# Nanobody variants against the strand surface of GldH

The binder covers a surface made mostly of β-strands on GldH, a gliding motility-associated lipoprotein from Tannerellaceae. There, acidic and basic side chains lie among a tryptophan and several aliphatic residues, with loops bordering the patch. The binder is a nanobody (VHH) that reaches it through the loops CDR1, CDR2 and CDR3. All structures and binding outcomes here are computed, not measured.

Target sequence: MNKSRLRLLSALWIVRLLLLSCTNTAHYDSYQRIENPWQKDKEYYFTYEIEDITIPYDISLEIRNNNFYPYQNLWLLCAEERPVGPMVRDTIECILADNYGTWKGHGISIYHNTISVRNRYLFPHKGQYTLCIRQGMRDEQLKGIETIGLHIEKAE

Starting nanobody sequence: EVQLVESGGGLVQPGRSLTLSCAASGFVFSNYLMGWYRQAPGKQRELVAAIGTSEIKYADSVKGRFTISRDNAKNSIYLQMNSLRPEDTALYYCAKIVGLDDFGNISSEYNYWGQGTQVTVSS

Predicted starting complex, target first:
Amino acid sequence: MNKSRLRLLSALWIVRLLLLSCTNTAHYDSYQRIENPWQKDKEYYFTYEIEDITIPYDISLEIRNNNFYPYQNLWLLCAEERPVGPMVRDTIECILADNYGTWKGHGISIYHNTISVRNRYLFPHKGQYTLCIRQGMRDEQLKGIETIGLHIEKAE
Amino acid sequence: EVQLVESGGGLVQPGRSLTLSCAASGFVFSNYLMGWYRQAPGKQRELVAAIGTSEIKYADSVKGRFTISRDNAKNSIYLQMNSLRPEDTALYYCAKIVGLDDFGNISSEYNYWGQGTQVTVSS
């Protein structure tokens, strides 16, 4: 095997490894960039399908904040539209900093928090779900939130 | 499904103390605002106390006498009621609080409720 073929195979092997490390085992995983500042009436929508209601799922919210976020917590107003039945509403407190003001999220200058919302959850119906999220702080214009995400994976 | 089960109500004399408990299930307890409401005969249900992770709020009528607490490991909230008065007589409800008004203030809209536990303060 000549040097050019060996280099090509090594490059393809590296690309294959990168593709495998990018493989996502989540049932649903979506991140949305927040228009900064986050207007009080600005909503973000997450739409996903559930095919098997006998499988339990773990559901989490993913939040990335920067150093300009002025609070220790973030209130999220959530409304879930289900395939059947009424809208389900929740208000979730996400703790982003400790009592000393140190960010709890992972990162440098952008801090990622995972907020568990449901553990081993059985969805009530097959079909399409839509989760609507809006900020629940008192601010009309909320600075410092970069990203909001929804992560759903099958529980073990 | 969300389930809230209150306990600890009873008949007590004025000036005495009582502790209410609420056991919760069906949700990731630590992420949610929880509270105690009460409804006296002929009156509307009113907020008594609310507790989040870092914030506690009391009705003015109970400040300094009542203490709300939570135990996330037991999925429970408690209401320590000291120096009880006859006007504290009510059906006390545990709530998973959902509603916020346009100013971020607690409302009862969309709340999940327990069945209630009766507190009667009488000689």

Residues are numbered sequentially along each chain, not by an antibody scheme. Each variant is made from the parent sequence, meaning the best design up to that point, and compared with it.

## T53S

What happens when T53 in CDR2 becomes serine? By the model, T53S is more likely to bind, and it becomes the parent sequence. Both residues hydrogen-bond to target E93 through backbone and side chain, and both rest against target I95. The edit removes only a methyl group, and the unchanged contacts do not explain the gain.

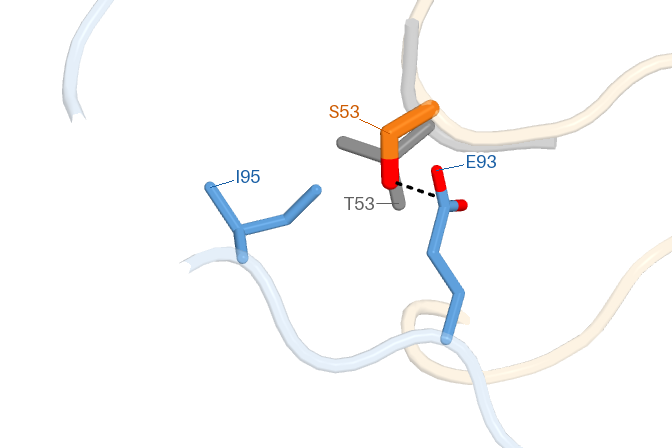
T53S, with the old side chain in gray, the new one in orange, and target E93 and I95 in blue. Here and below, any dashes link polar atoms that lie close in one sampled model; the text follows the consensus of the predictions, so the two can differ.

## Y110L

How does leucine fare in place of Y110 in CDR3? Y110L makes predicted binding far less likely, so tyrosine stays. Its ring lies against target R89, whereas the leucine variant cannot be placed reliably on the target. A flat aromatic face suits arginine, and losing that pairing may be the cause.

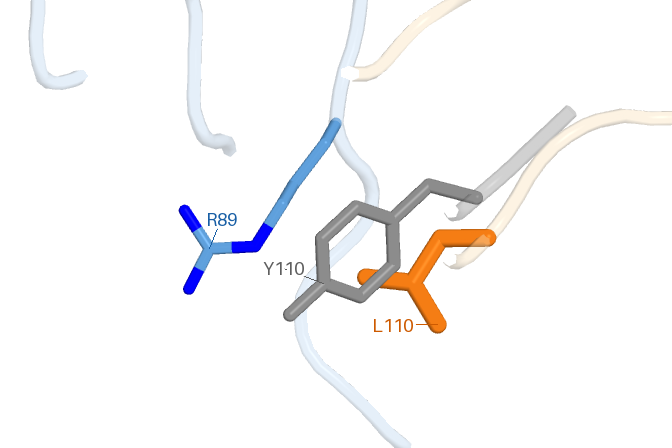
Y110L beside target R89.

## D102G

What follows from removing the side chain of D102 in CDR3? The model finds D102G more likely to bind, and the edit is carried forward. The aspartate hydrogen-bonds through its backbone to target K40, while glycine only skims target K40, G136, M137 and R138. Elsewhere, binder N31 gains contact with target I92, and binder L100 shifts from target L77 to W75. Glycine's flexibility may let the loop settle more comfortably.

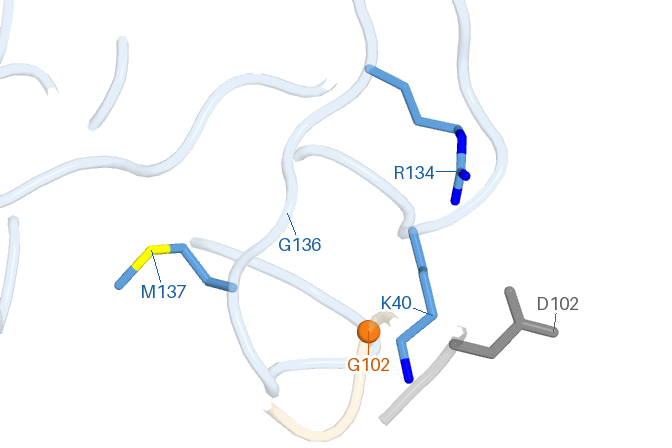
D102G with target K40, R134, G136 and M137.

## V98L

What does one extra carbon do at V98 in CDR3? V98L is far less likely to bind in the model and is dropped. Valine sits against target R89 and D90 while its backbone hydrogen-bonds to target T91. Leucine yields no dependable bound arrangement, which suggests that this spot needs valine's compact, β-branched shape.

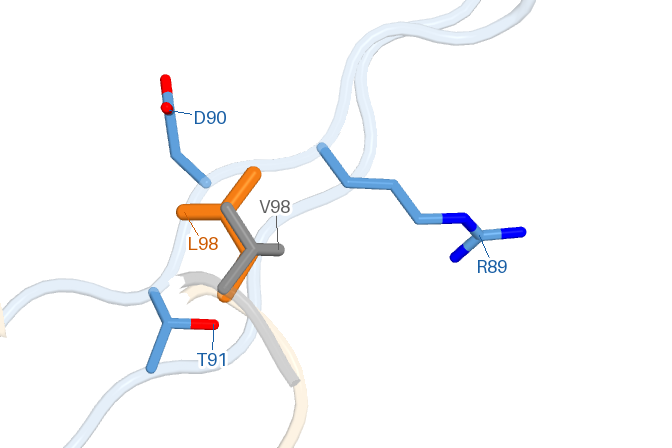
V98L with target R89, D90 and T91.

## Y32V

How does the design respond to valine at Y32 in CDR1? With Y32V, computed binding is far less likely, and the parent sequence stands. Tyrosine lies across target D90, T91 and I92, but valine only grazes D90 and T91. Binder L33 gains a backbone hydrogen bond with target T91, while binder S53 loses its side-chain bond to target E93. Valine is probably too short to cover this stretch of strand.

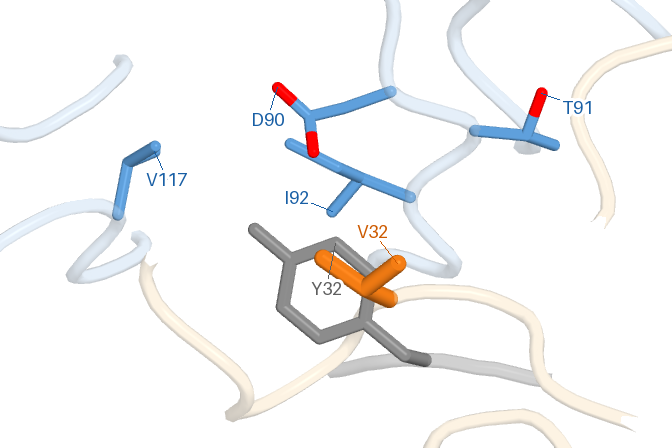
Y32V with target D90, T91, I92 and V117.

## Y32F

What about phenylalanine at the same position? The model rates Y32F less likely to bind, so it is not kept. The ring still covers target D90, T91 and I92, although binder N31 loses contact with I92. The penalty is milder than for valine, suggesting that the ring supplies useful bulk and that tyrosine's polar tip adds something more.

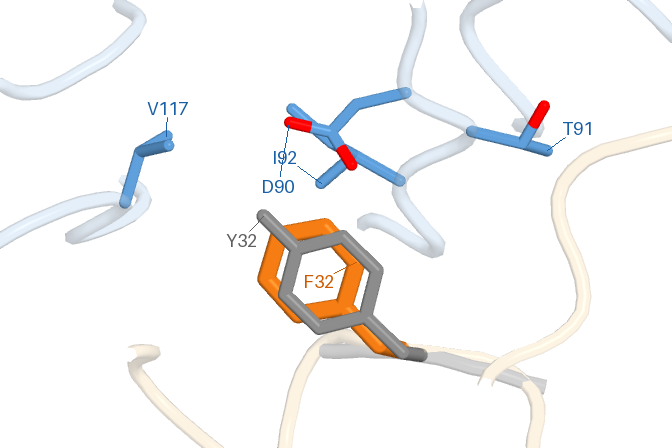
Y32F with target D90, T91, I92 and V117.

## S53K

What does a positive charge do at S53 in CDR2? S53K leaves the nanobody far less likely to bind, by the model, and serine remains. Lysine keeps the backbone bond to target E93 and the contact with target I95. It gives up serine's side-chain bond and forms no salt bridge with E93 in return. New hydrogen bonds from binder S54 to target N73 and E93 apparently fail to compensate, perhaps because lysine is too long for this position.

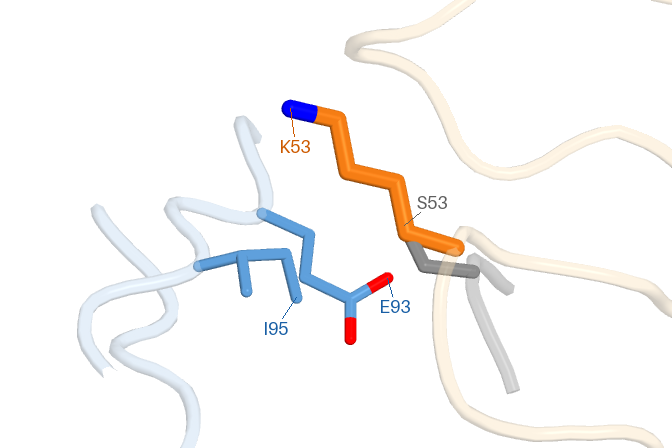
S53K with target E93 and I95.

## G102E

How does glutamate compare with G102 in CDR3? Binding is predicted to be less likely with G102E, which is set aside. Glycine lies lightly against target K40 and G136 through R138, whereas glutamate only brushes K40, without a salt bridge. Binder N31 also loses target I92, and binder L100 loses target W75, undoing the contacts that arrive with glycine.

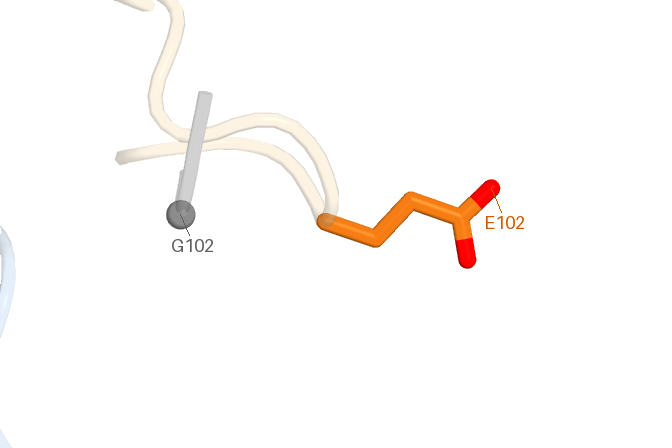
G102E, with the old binder laid onto the new pose and no target residue close enough to draw.

## G102I

And how does hydrophobic isoleucine compare there? G102I is also less likely to bind, according to the model, so glycine stays. Of glycine's faint contacts, only target K40 remains, and binder L100 again loses target W75. Aspartate, glutamate and isoleucine all trail glycine, which points to backbone freedom or small size more than to charge.

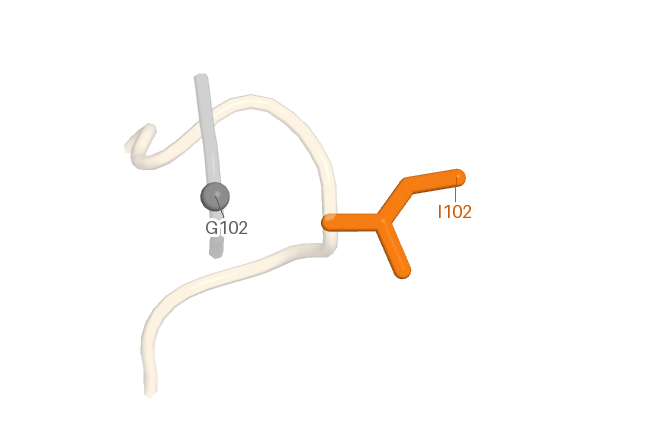
G102I, with the old binder overlaid on the new pose and no target residue near enough to show.

## S53I+Y110D

What comes of pairing isoleucine at S53 in CDR2 with aspartate at Y110 in CDR3? The model judges S53I+Y110D far less likely to bind, and neither edit is kept. Isoleucine retains the backbone bond to target E93 and touches target E93 and I95, but lacks serine's hydrogen-bonding hydroxyl. Aspartate trades the ring's contact with target R89 for a salt bridge. The loss cannot be assigned to either edit alone, but the new charge pair does not rescue the combination.

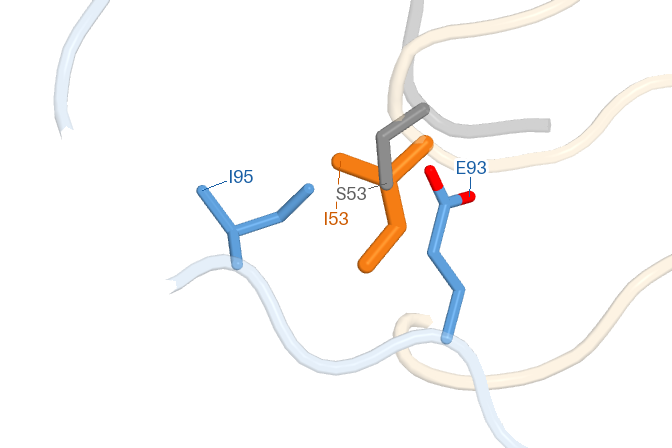
The S53I edit of the pair, with target E93 and I95.

## Y110Q

What does neutral, polar glutamine do at Y110? Y110Q is computed to be far less likely to bind, leaving the parent sequence unchanged. Where tyrosine leans on target R89, glutamine gives no trustworthy placement of the binder to inspect. Together with the leucine variant, this suggests that neither polarity nor hydrophobicity alone replaces the ring.

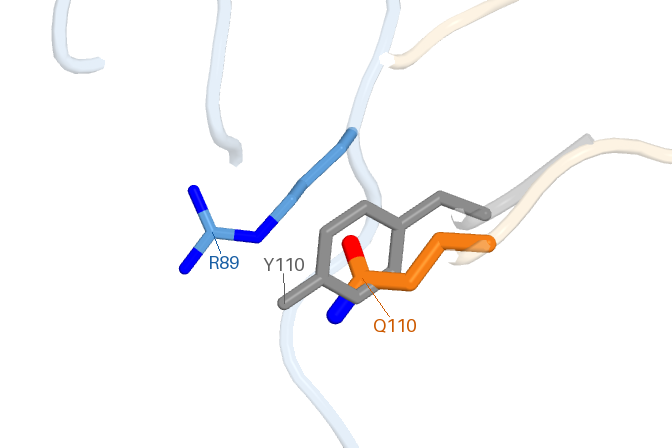
Y110Q beside target R89.

## Y32R+F103L

What happens with arginine at Y32 in CDR1 and leucine at F103 in CDR3? By the model, Y32R+F103L is far more likely to bind, and both edits enter the parent sequence. Arginine keeps tyrosine's contacts with target D90 and I92, though not T91. It adds a salt bridge with D90 and a hydrogen bond to the backbone of target V117. Leucine preserves the bond that the F103 backbone makes to target R138.

In CDR2, binder S54 gains hydrogen bonds to target N73 and E93 as S53 loses its side-chain bond to E93. Arginine's long stem and charged tip offer a plausible reason for the gain, but neither edit is tested alone, so the credit belongs to the pair.

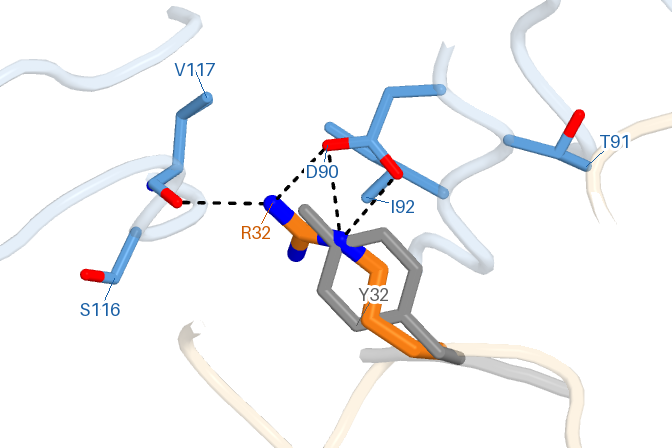
The Y32R edit of the pair, with target D90, T91, I92, S116 and V117.

## R32M

How does methionine, long but uncharged, fare in place of R32? R32M makes binding far less likely in the model, so arginine is retained. Methionine still lies against target D90 and I92, but the salt bridge and the bond to the target V117 backbone disappear. Binder S54 also loses its bond to target N73. With L103 unchanged, this comparison supports a role for arginine's charged tip.

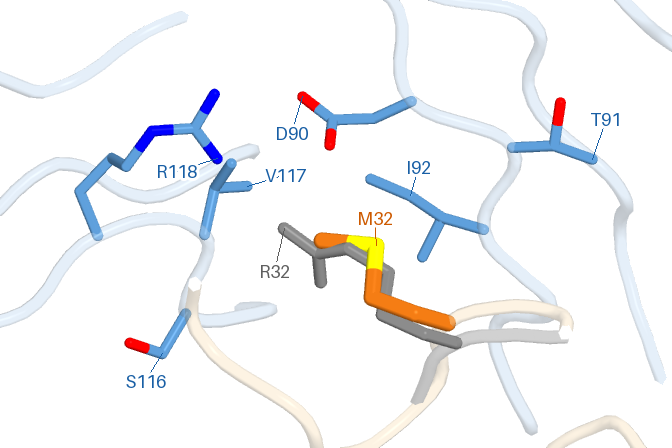
R32M with target D90, T91, I92, S116, V117 and R118.

## R32W

What about tryptophan at that CDR1 position? The prediction for R32W is that it is far less likely to bind, and it is discarded. No reliable complex emerges, so there are no new contacts to compare. The rigid, neutral ring cannot reproduce arginine's salt bridge with target D90 and may be too broad for the site.

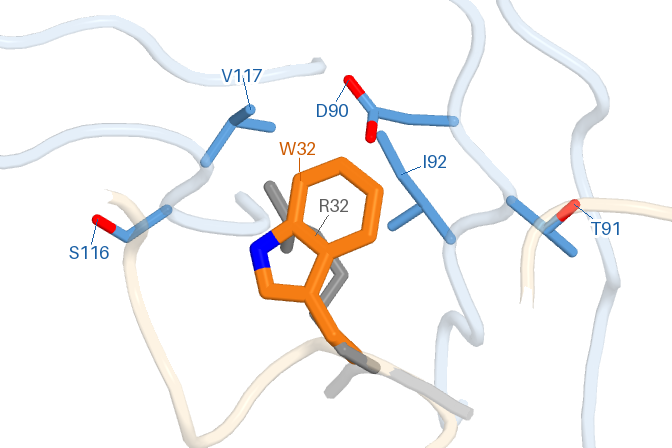
R32W with target D90, T91, I92, S116 and V117.

## G52S

What follows from giving G52 in CDR2 a serine side chain? G52S is more likely to bind, by the model, and joins the parent sequence. Glycine hardly reaches target W75 and E93, whereas serine nestles against W75 and hydrogen-bonds to E93. Binder E55 loses its hydrogen bonds to target N73 and W75, but it also no longer sits close to the like charge of E93. Both the new contacts and the reduced repulsion may contribute.

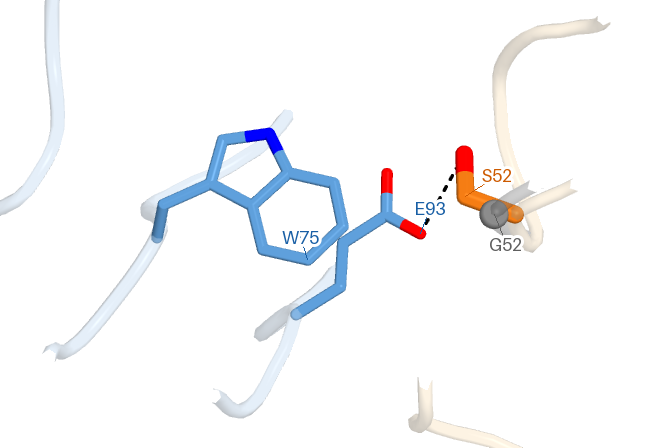
G52S with target W75 and E93.

## Y32R+G52S+T53S+D102G+F103L

The best design overall carries these five edits. The model finds it far more likely to bind than the starting nanobody and predicts its interface with confidence.

Final nanobody sequence: EVQLVESGGGLVQPGRSLTLSCAASGFVFSNRLMGWYRQAPGKQRELVAAISSSEIKYADSVKGRFTISRDNAKNSIYLQMNSLRPEDTALYYCAKIVGLDGLGNISSEYNYWGQGTQVTVSS

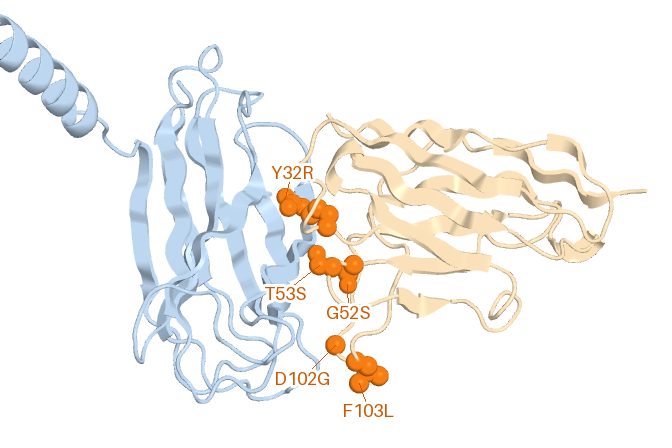
The whole final complex, with the target in pale blue, the binder in pale orange, and the side chains that differ from the start as orange spheres.

## What this target wants from a binder

The predictions favor a binder that follows the target strand from R89 to I95. Binder N31, S53 and V98 hold it through backbone hydrogen bonds, and binder R32 and K96 form salt bridges with target D90. The preferred side chains are arginine at binder position 32, compact valine at 98, and tyrosine at 110 against target R89. Around target E93, small hydroxyl-bearing residues are favored, with serine at binder positions 52 and 53.

Around this core, binder L33 and L100 cover target W75, and binder V28 meets target V117 and R118, although none of these positions is varied. In the final model, binder G102 and L103 reach target K40 and R138 through their backbones, and glycine is the best residue tried at 102.

The predictions argue against short or uncharged replacements at binder position 32, lysine at 53, leucine at 98, acidic or bulky residues at 102, and loss of the ring at 110. An opposite charge nearby on the target is not enough to justify a charged edit: the modelled interface appears to reward charge where the side chain also fits the surface.